The target is the protein component of bacterial ribonuclease P.

Target sequence: MPGVERLKRRGEFLEVAGQGRKWAMPGLVLQALHRPDDGRAPRYGLTASRKVGGAVARNRARRRLRALAERWLPEAGQSGTDYVLIARAGTVTRPFDALEQDLRTALERVVAGRPARPSADRPRGGRREARS

Starting minibinder sequence: QPVLISEKLFEEFLNIARIMIAQSPEGVREFRAFLRVYLGKMGKTPDEIDDVALDVYTAVIDEEENQ

This is the structural model for those sequences.
């Protein structure tokens, strides 16, 4: 069965980071960049920094996130949207069903968040006071 | 494979990225542009530079969400 298309270049990851929106969950951060005049199937990328751990830990994190992306993006991903799944330290050890719920919740928020605030949970720099 | 820069330089870039991202919605783009100038002078290709940028950016995001 063909898989979901992957982002091919690091520059595409950085476009999502710079222009997209993010939703932080306990087991991952999901980023999404929607291109309204692009009706292609959703694509995704996986990234895990050296802060997640060594190579074994990063590969485990990527495998867990890949399995979930392949399962849920066909059903819950938006057309014309590039996603990036960012591993956290918890991605390695969090129970898989909890990690699955994290992705499902984040994907629901992507759909509901149009046009949502880019940083609903955390203030950006610029000395703004956050409401609780 | 670990790409391209020492741990010391990675930490310096991490410090710079924290500041740029915190100060502006354009911070990721600005950090990427900074690295293109700096690492380009060292002979790094655009793809190598973007690998570094993504590594550093991913670490910043991970730190933010652990606090």
């Amino acid at each position: 069965m063909p898989g979901v298309e992957r982002l091919k270049r690091r520059g595409e990851f950085l476009e999502v980071a710079g222009q997209g929106r993010k939703w932080a969950m306990p087991g991952l951060v999901l980023q999404a960049l929607h291109r309204p005049d692009d009706g292609r199937a959703p694509r995704y990328g996986l990234t895990a920094s050296r802060k997640v751990g060594g190579a074994v830990a990063r590969n485990r994190a990527r495998r867990r996130l890949r399995a979930l992306a392949e399962r849920w993006l066909p059903e819950a991903g938006q057309s014309g949207t590039d996603y990036v799944l960012i591993a956290r330290a918890g991605t390695v050890t969090r129970p898989f069903d909890a990690l699955e719920q994290d992705l499902r919740t984040a994907l629901e928020r992507v759909v509901a968040g149009r046009p949502a605030r880019p940083s609903a949970d955390r203030p950006r720099g610029g000395r703004r006071e956050a409401r609780s | 494979q670990p790409v391209l820069i020492s741990e010391k330089l990675f930490e310096e870039f991490l410090n710079i990225a924290r500041i740029m991202i915190a100060q502006s919605p354009e911070g990721v783009r600005e950090f990427r542009a900074f690295l293109r100038v700096y690492l380009g002078k060292m002979g790094k290709t655009p793809d190598e530079i973007d690998d570094v940028a993504l590594d550093v950016y991913t670490a910043v995001i991970d730190e933010e969400e652990n606090q």

All structures and binding outcomes here are computer predictions, not measurements.

## Variant 1: E65→Q

Problem: Would the E65→Q variant be predicted to bind more weakly or more strongly than the starting binder, our first baseline?

Solution: Probably neither. In the binder's third helix, either side chain rests against target A24, V29 and R88, and a backbone hydrogen bond to R88 persists. Binder D62 gains a salt bridge to R88. The charge at position 65 seems dispensable, and the baseline stays.

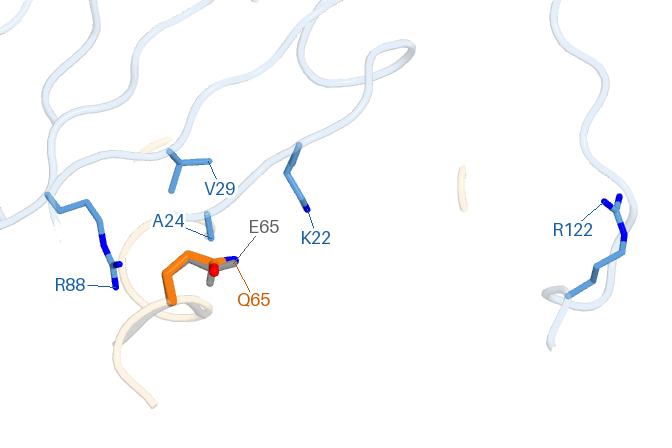
E65→Q near target A24, V29 and R88, with the old side chain gray, the new one orange and target residues blue. Only one of the repeated predictions is pictured each time, with dashes for its possible hydrogen bonds; the text goes by what most predictions agree on, which may be fewer bonds.

## Variant 2: A22→G

Problem: I need a binder at least as good as the baseline. Does A22→G clear that bar?

Solution: Yes, it is predicted to roughly match it. Position 22, in the binder's first helix, makes no lasting target contact as alanine or glycine, which may be why its methyl group goes unmissed. The baseline is unchanged.

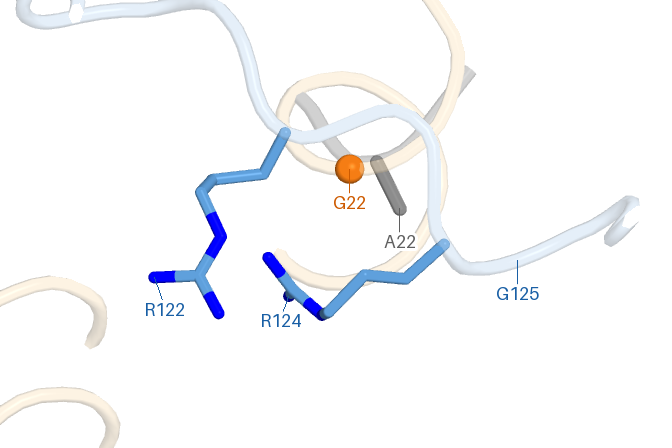
A22→G, shown with target R122, R124 and G125.

## Variant 3: R32→Q and D51→E

Problem: After R32→Q and D51→E, does the binder hold the target more or less tightly?

Solution: Apparently neither; predicted binding looks unchanged. Binder Q32, in helix 2, still touches target L14, and E51, in helix 3, keeps the salt bridge to target R10. Elsewhere, binder D62 meets target R88, and target K22 trades contact with binder I61 for a salt bridge with E64. Both mutations preserve existing contacts, and neither is carried forward here.

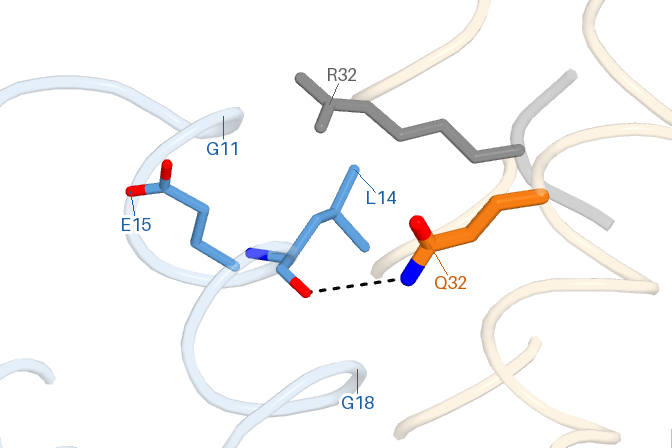
R32→Q beside target G11, L14, E15 and G18.

## Variant 4: L54→K

Problem: Evaluate the effect of L54→K on affinity for the target.

Solution: Predicted affinity drops sharply. Binder L54, in helix 3, nestles against target R10, F13 and L14. The lysine variant cannot be placed reliably on the target, so its contacts are unknown, but burying a charge against phenylalanine and leucine is probably costly. The baseline keeps L54.

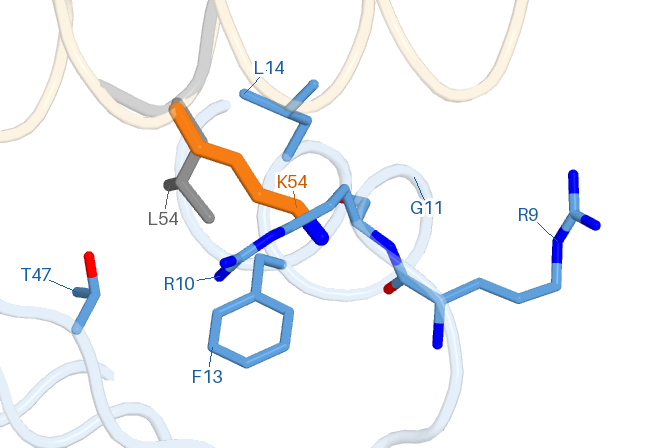
L54→K laid onto the baseline's pose, with target R10, F13, L14 and T47.

## Variant 5: D47→L

Problem: Report the expected binding outcome of D47→L relative to the baseline.

Solution: Likely comparable. Binder D47, in helix 3, forms a salt bridge with target R9, whereas leucine finds no stable partner. That bridge seems to contribute little, as is common for ion pairs exposed to water. The baseline stands.

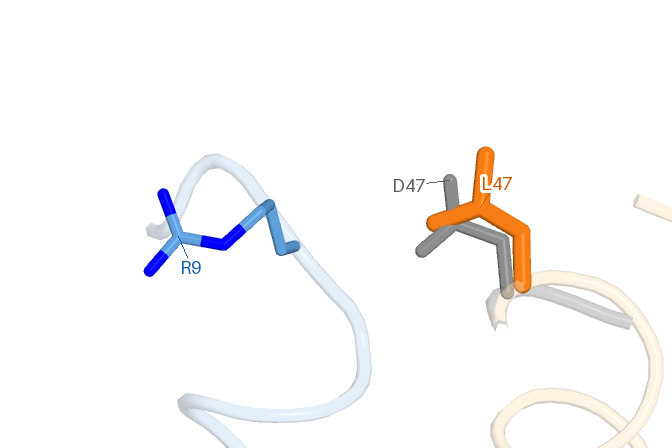
D47→L next to target R9.

## Variant 6: E65→A

Problem: Would E65→A be a gain or a loss for binding?

Solution: A predicted gain. Alanine gives up the contacts with target A24 and V29 but still touches R88 and keeps the backbone hydrogen bond to it. Lost contacts do not by themselves explain a gain. Since glutamine makes no difference here, a shorter side chain may matter more than removing the charge. This variant becomes the baseline.

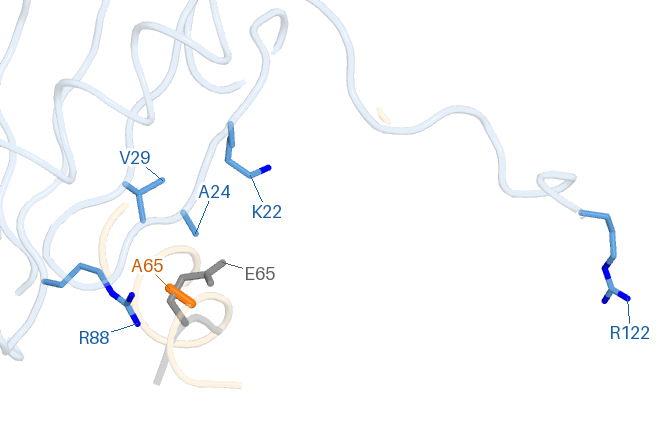
E65→A with target K22, A24, V29 and R88.

## Variant 7: V28→A

Problem: Would the V28→A variant bind more weakly than the baseline, or more strongly?

Solution: Much more weakly, by prediction. Binder V28, in helix 2, sits against target A17 and G18, and alanine loses both. Binder Y57 also parts from target Q31, and L54 from target R10, while new polar contacts with target R50 and K51 fail to compensate. Valine probably fills space over two small residues that alanine cannot reach. V28 stays.

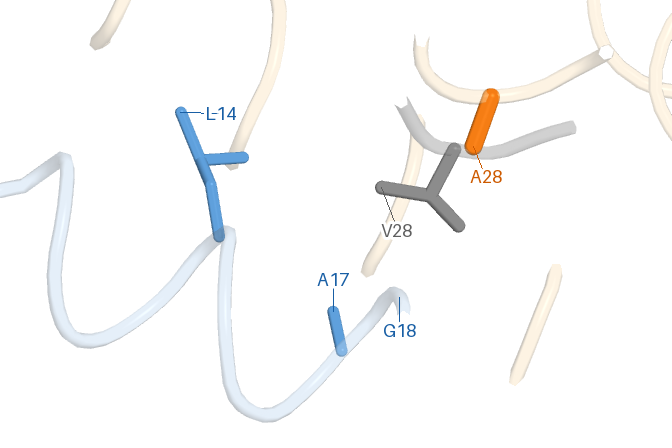
V28→A facing target L14, A17 and G18.

## Variant 8: V28→Q

Problem: I need to match or beat the baseline. Does V28→Q manage that?

Solution: No, it is predicted to fall far short. Glutamine reaches the target, touching G18 and hydrogen bonding to the backbone of A17 and G18. Among other shifts, however, binder A53 leaves target L14, and Y57 loses its hydrogen bond to target Q31. Taken with the alanine result, this suggests a need for a nonpolar group of about valine's size. The baseline holds.

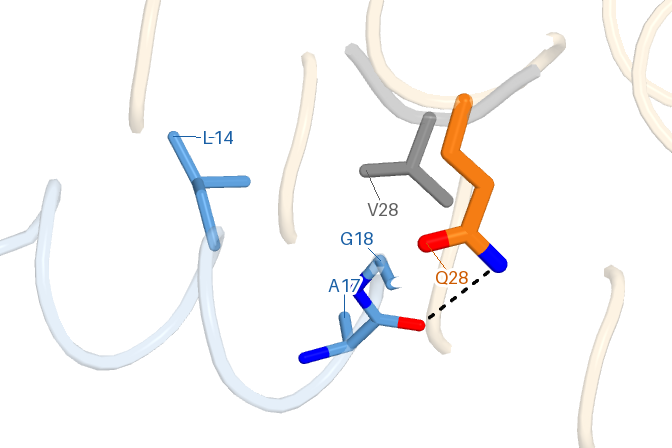
V28→Q alongside target L14, A17 and G18.

## Variant 9: D50→F

Problem: After D50→F, is binding tighter or looser?

Solution: Looser, the prediction suggests. In the baseline, binder D50 in helix 3 touches target L14, and phenylalanine extends this to R10 and F13. Although other contacts also appear, binder A53 loses target L14 and L54 loses target R10. The ring may be displacing neighbors that already use this surface well. The mutation is dropped.

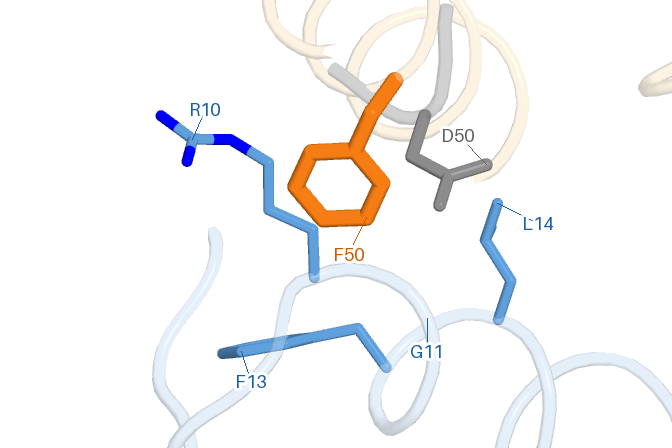
D50→F against target R10, F13 and L14.

## Variant 10: D62→E

Problem: Evaluate how D62→E affects affinity.

Solution: Computed affinity increases greatly. Binder D62, in helix 3, hydrogen bonds to target S49. Glutamate instead lies against target R88 and hydrogen bonds to the backbone of A89. The charge is the same, so the benefit plausibly comes from the extra methylene, which lets the acid reach this loop. E62 joins A65 in the new baseline.

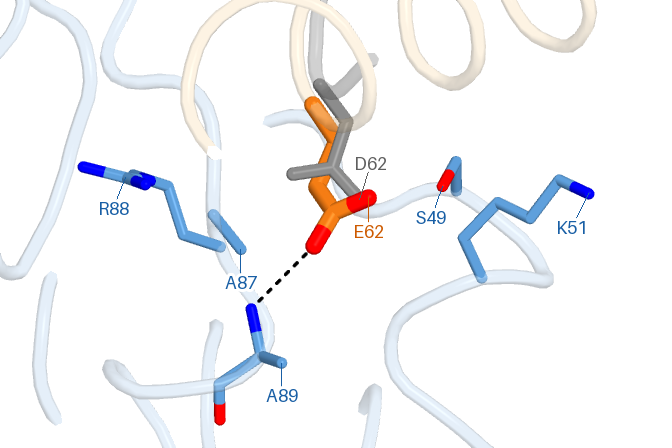
D62→E with target S49, R88 and A89.

## Variant 11: T58→F

Problem: What is the expected binding outcome of T58→F relative to the baseline?

Solution: Likely much impaired. Binder T58, in helix 3, hydrogen bonds to target T47 and fits against T47, A48 and S49. Phenylalanine reaches target F13, V84 and I86, but forfeits the hydrogen bond and the A48 and S49 contacts. Binder A53 also loses target L14. A small hydroxyl-bearing residue seems to suit this spot better than a large ring, and T58 remains.

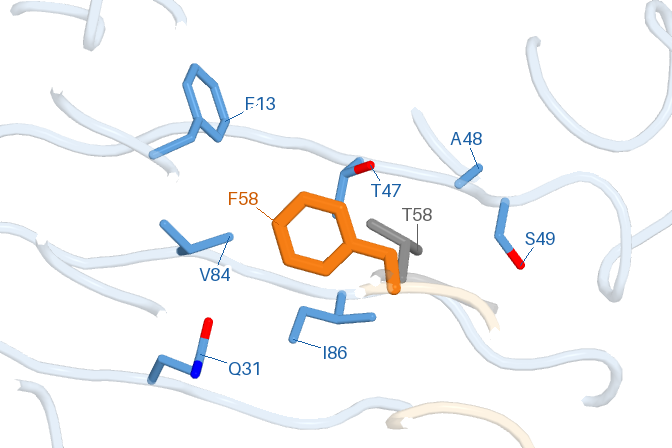
T58→F among target F13, T47, A48, S49, V84 and I86.

## Variant 12: E63→K

Problem: Is E63→K a gain or a loss for binding?

Solution: A predicted loss. Binder E63, in helix 3, forms a salt bridge with target K51, while lysine makes no sustained contact. Reversing the charge removes an attraction and may add repulsion. Binder R18 no longer sits near the like-charged K51, but that relief appears insufficient. The baseline keeps E63.

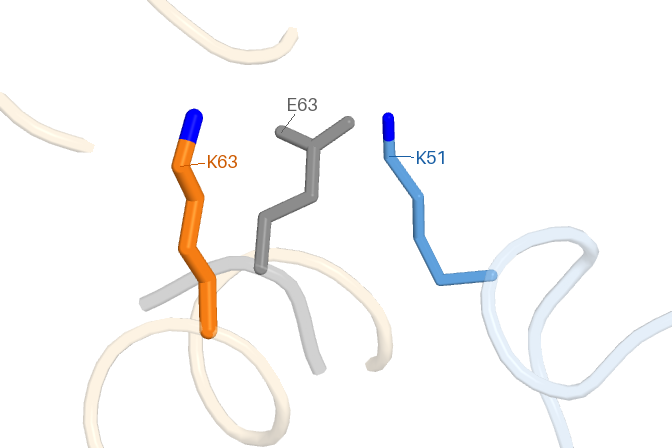
E63→K near target K51.

## Variant 13: A59→L

Problem: Would the A59→L variant be a weaker or a stronger binder than the baseline?

Solution: Weaker, as modelled. Binder A59, in helix 3, only grazes target S49 and K51. Leucine presses against both and against R50, and target K51 now lies against binder E62 instead of E63. The added bulk probably crowds this loop, so more contact need not mean a better fit. A59 is retained.

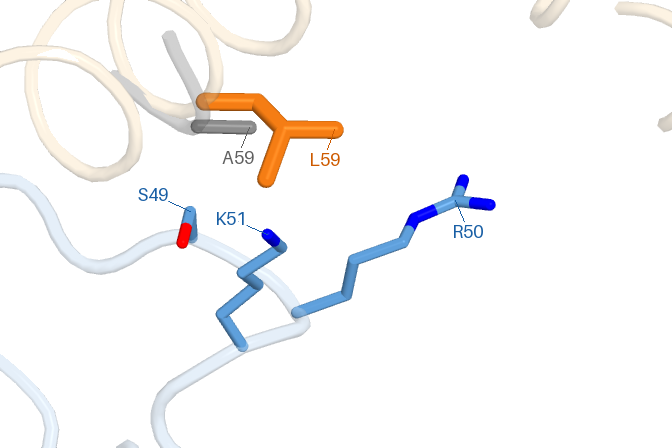
A59→L beside target S49, R50 and K51.

## Variant 14: R32→L

Problem: I need binding no worse than the baseline's. Does R32→L deliver it?

Solution: No, predicted binding falls far below it. Both side chains touch target L14 from binder helix 2, and binder D51 gains packing against target R10, so the contacts do not explain the drop. Glutamine is tolerated here alongside D51→E, hinting that polarity matters more than positive charge. R32 stays.

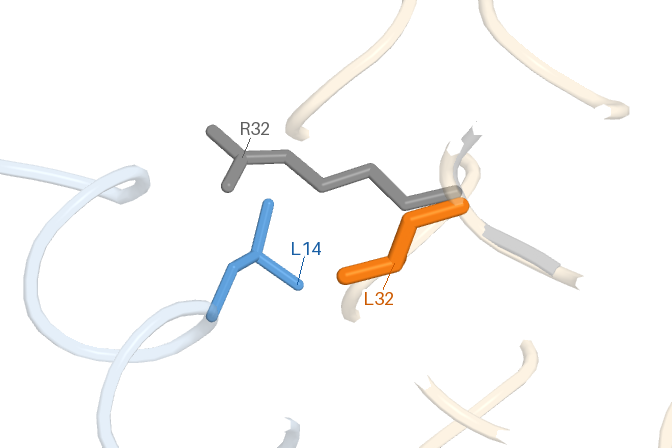
R32→L by target L14, with the old binder laid onto the new pose.

## Variant 15: D51→E and Y57→V

Problem: After D51→E and Y57→V, does the binder grip the target more or less tightly?

Solution: More tightly, according to the prediction. Both positions lie in binder helix 3. E51 keeps the salt bridge to target R10 and adds packing against it. V57 gives up tyrosine's contacts with target A17 and Q31, including the Q31 hydrogen bond, and meets L14 instead. Binder V28 shifts from target A17 to L14, and P25 gains a backbone hydrogen bond to target Q19.

The binder may settle more snugly around target L14, but neither mutation is tested alone, so neither can take the credit. Both enter the baseline.

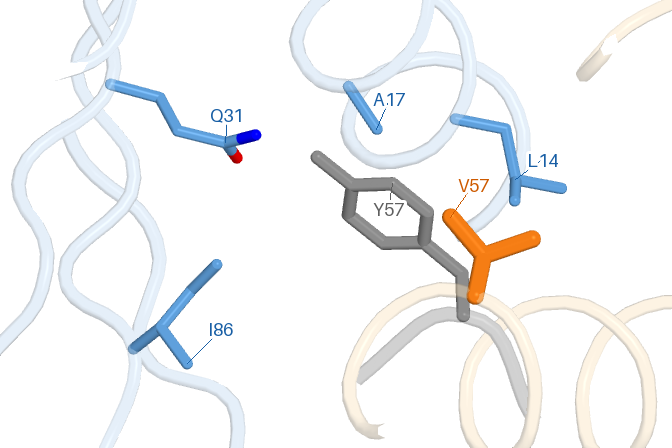
Y57→V with target L14, A17, Q31 and I86.

## Variant 16: E51→W and L54→Q

Problem: Evaluate the combined effect of E51→W and L54→Q on affinity.

Solution: Predicted affinity decreases. In binder helix 3, W51 still touches target R10 but cannot form a salt bridge, a role binder D47 picks up. Q54 hydrogen bonds to target R10 and T47 and stays against F13, but loses L14. A polar residue may again be a poor substitute for leucine, although the two mutations' effects cannot be separated. Neither is kept.

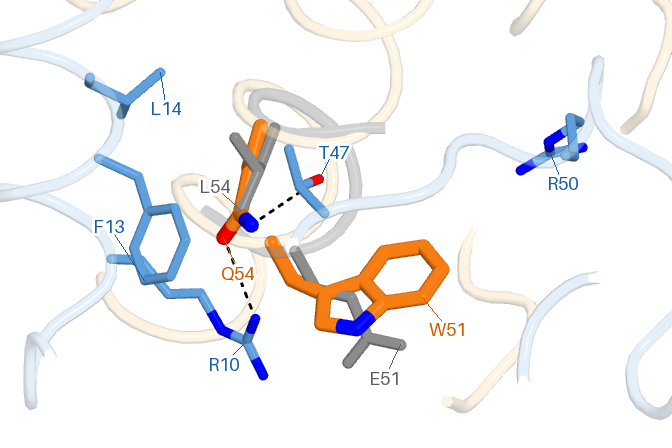
L54→Q and E51→W with target R10, F13, L14 and T47.

## The resulting design

The best design is variant 15, which carries D51→E, Y57→V, D62→E and E65→A. It is predicted to bind far better than the start, and its interface is modelled with confidence.

Final sequence: QPVLISEKLFEEFLNIARIMIAQSPEGVREFRAFLRVYLGKMGKTPDEIDEVALDVVTAVIEEEANQ

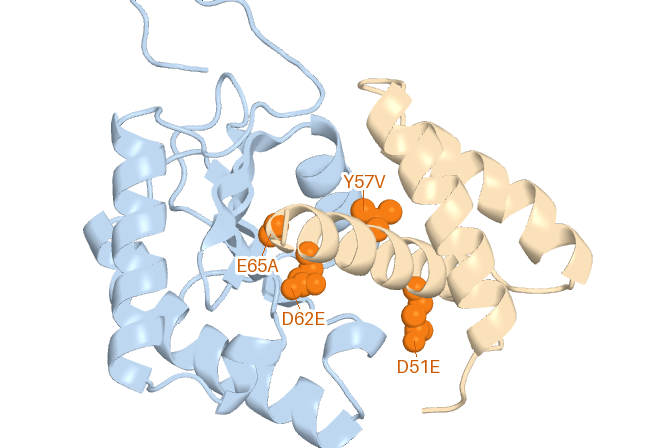
The whole final complex, with the target pale blue, the binder pale orange and side chains that differ from the start as orange spheres.

## What this target wants

The predictions favor compact nonpolar side chains against the target helix bearing F13, L14 and G18. Binder V28 and L54 appear central, accompanied by A53 and V57. Nearby, position 32 does best with a long polar residue, and position 58 with a threonine that hydrogen bonds to target T47.

Around this core, they favor acids facing the target's basic residues. Glutamate at binder position 62 reaches target R88, and an acid at 51 pairs with target R10. Glutamate is also preferred to lysine at 63, although its bridge to target K51 is not seen in the final complex. Alanine suits position 65, while 22 and 47 tolerate the mutations tried.

The predictions argue against charge, and possibly any polar group, at binder position 54, a smaller or polar residue at 28, and leucine at 32. They also disfavor bulky hydrophobic residues at 50, 58 and 59, where new contacts come at the expense of existing ones.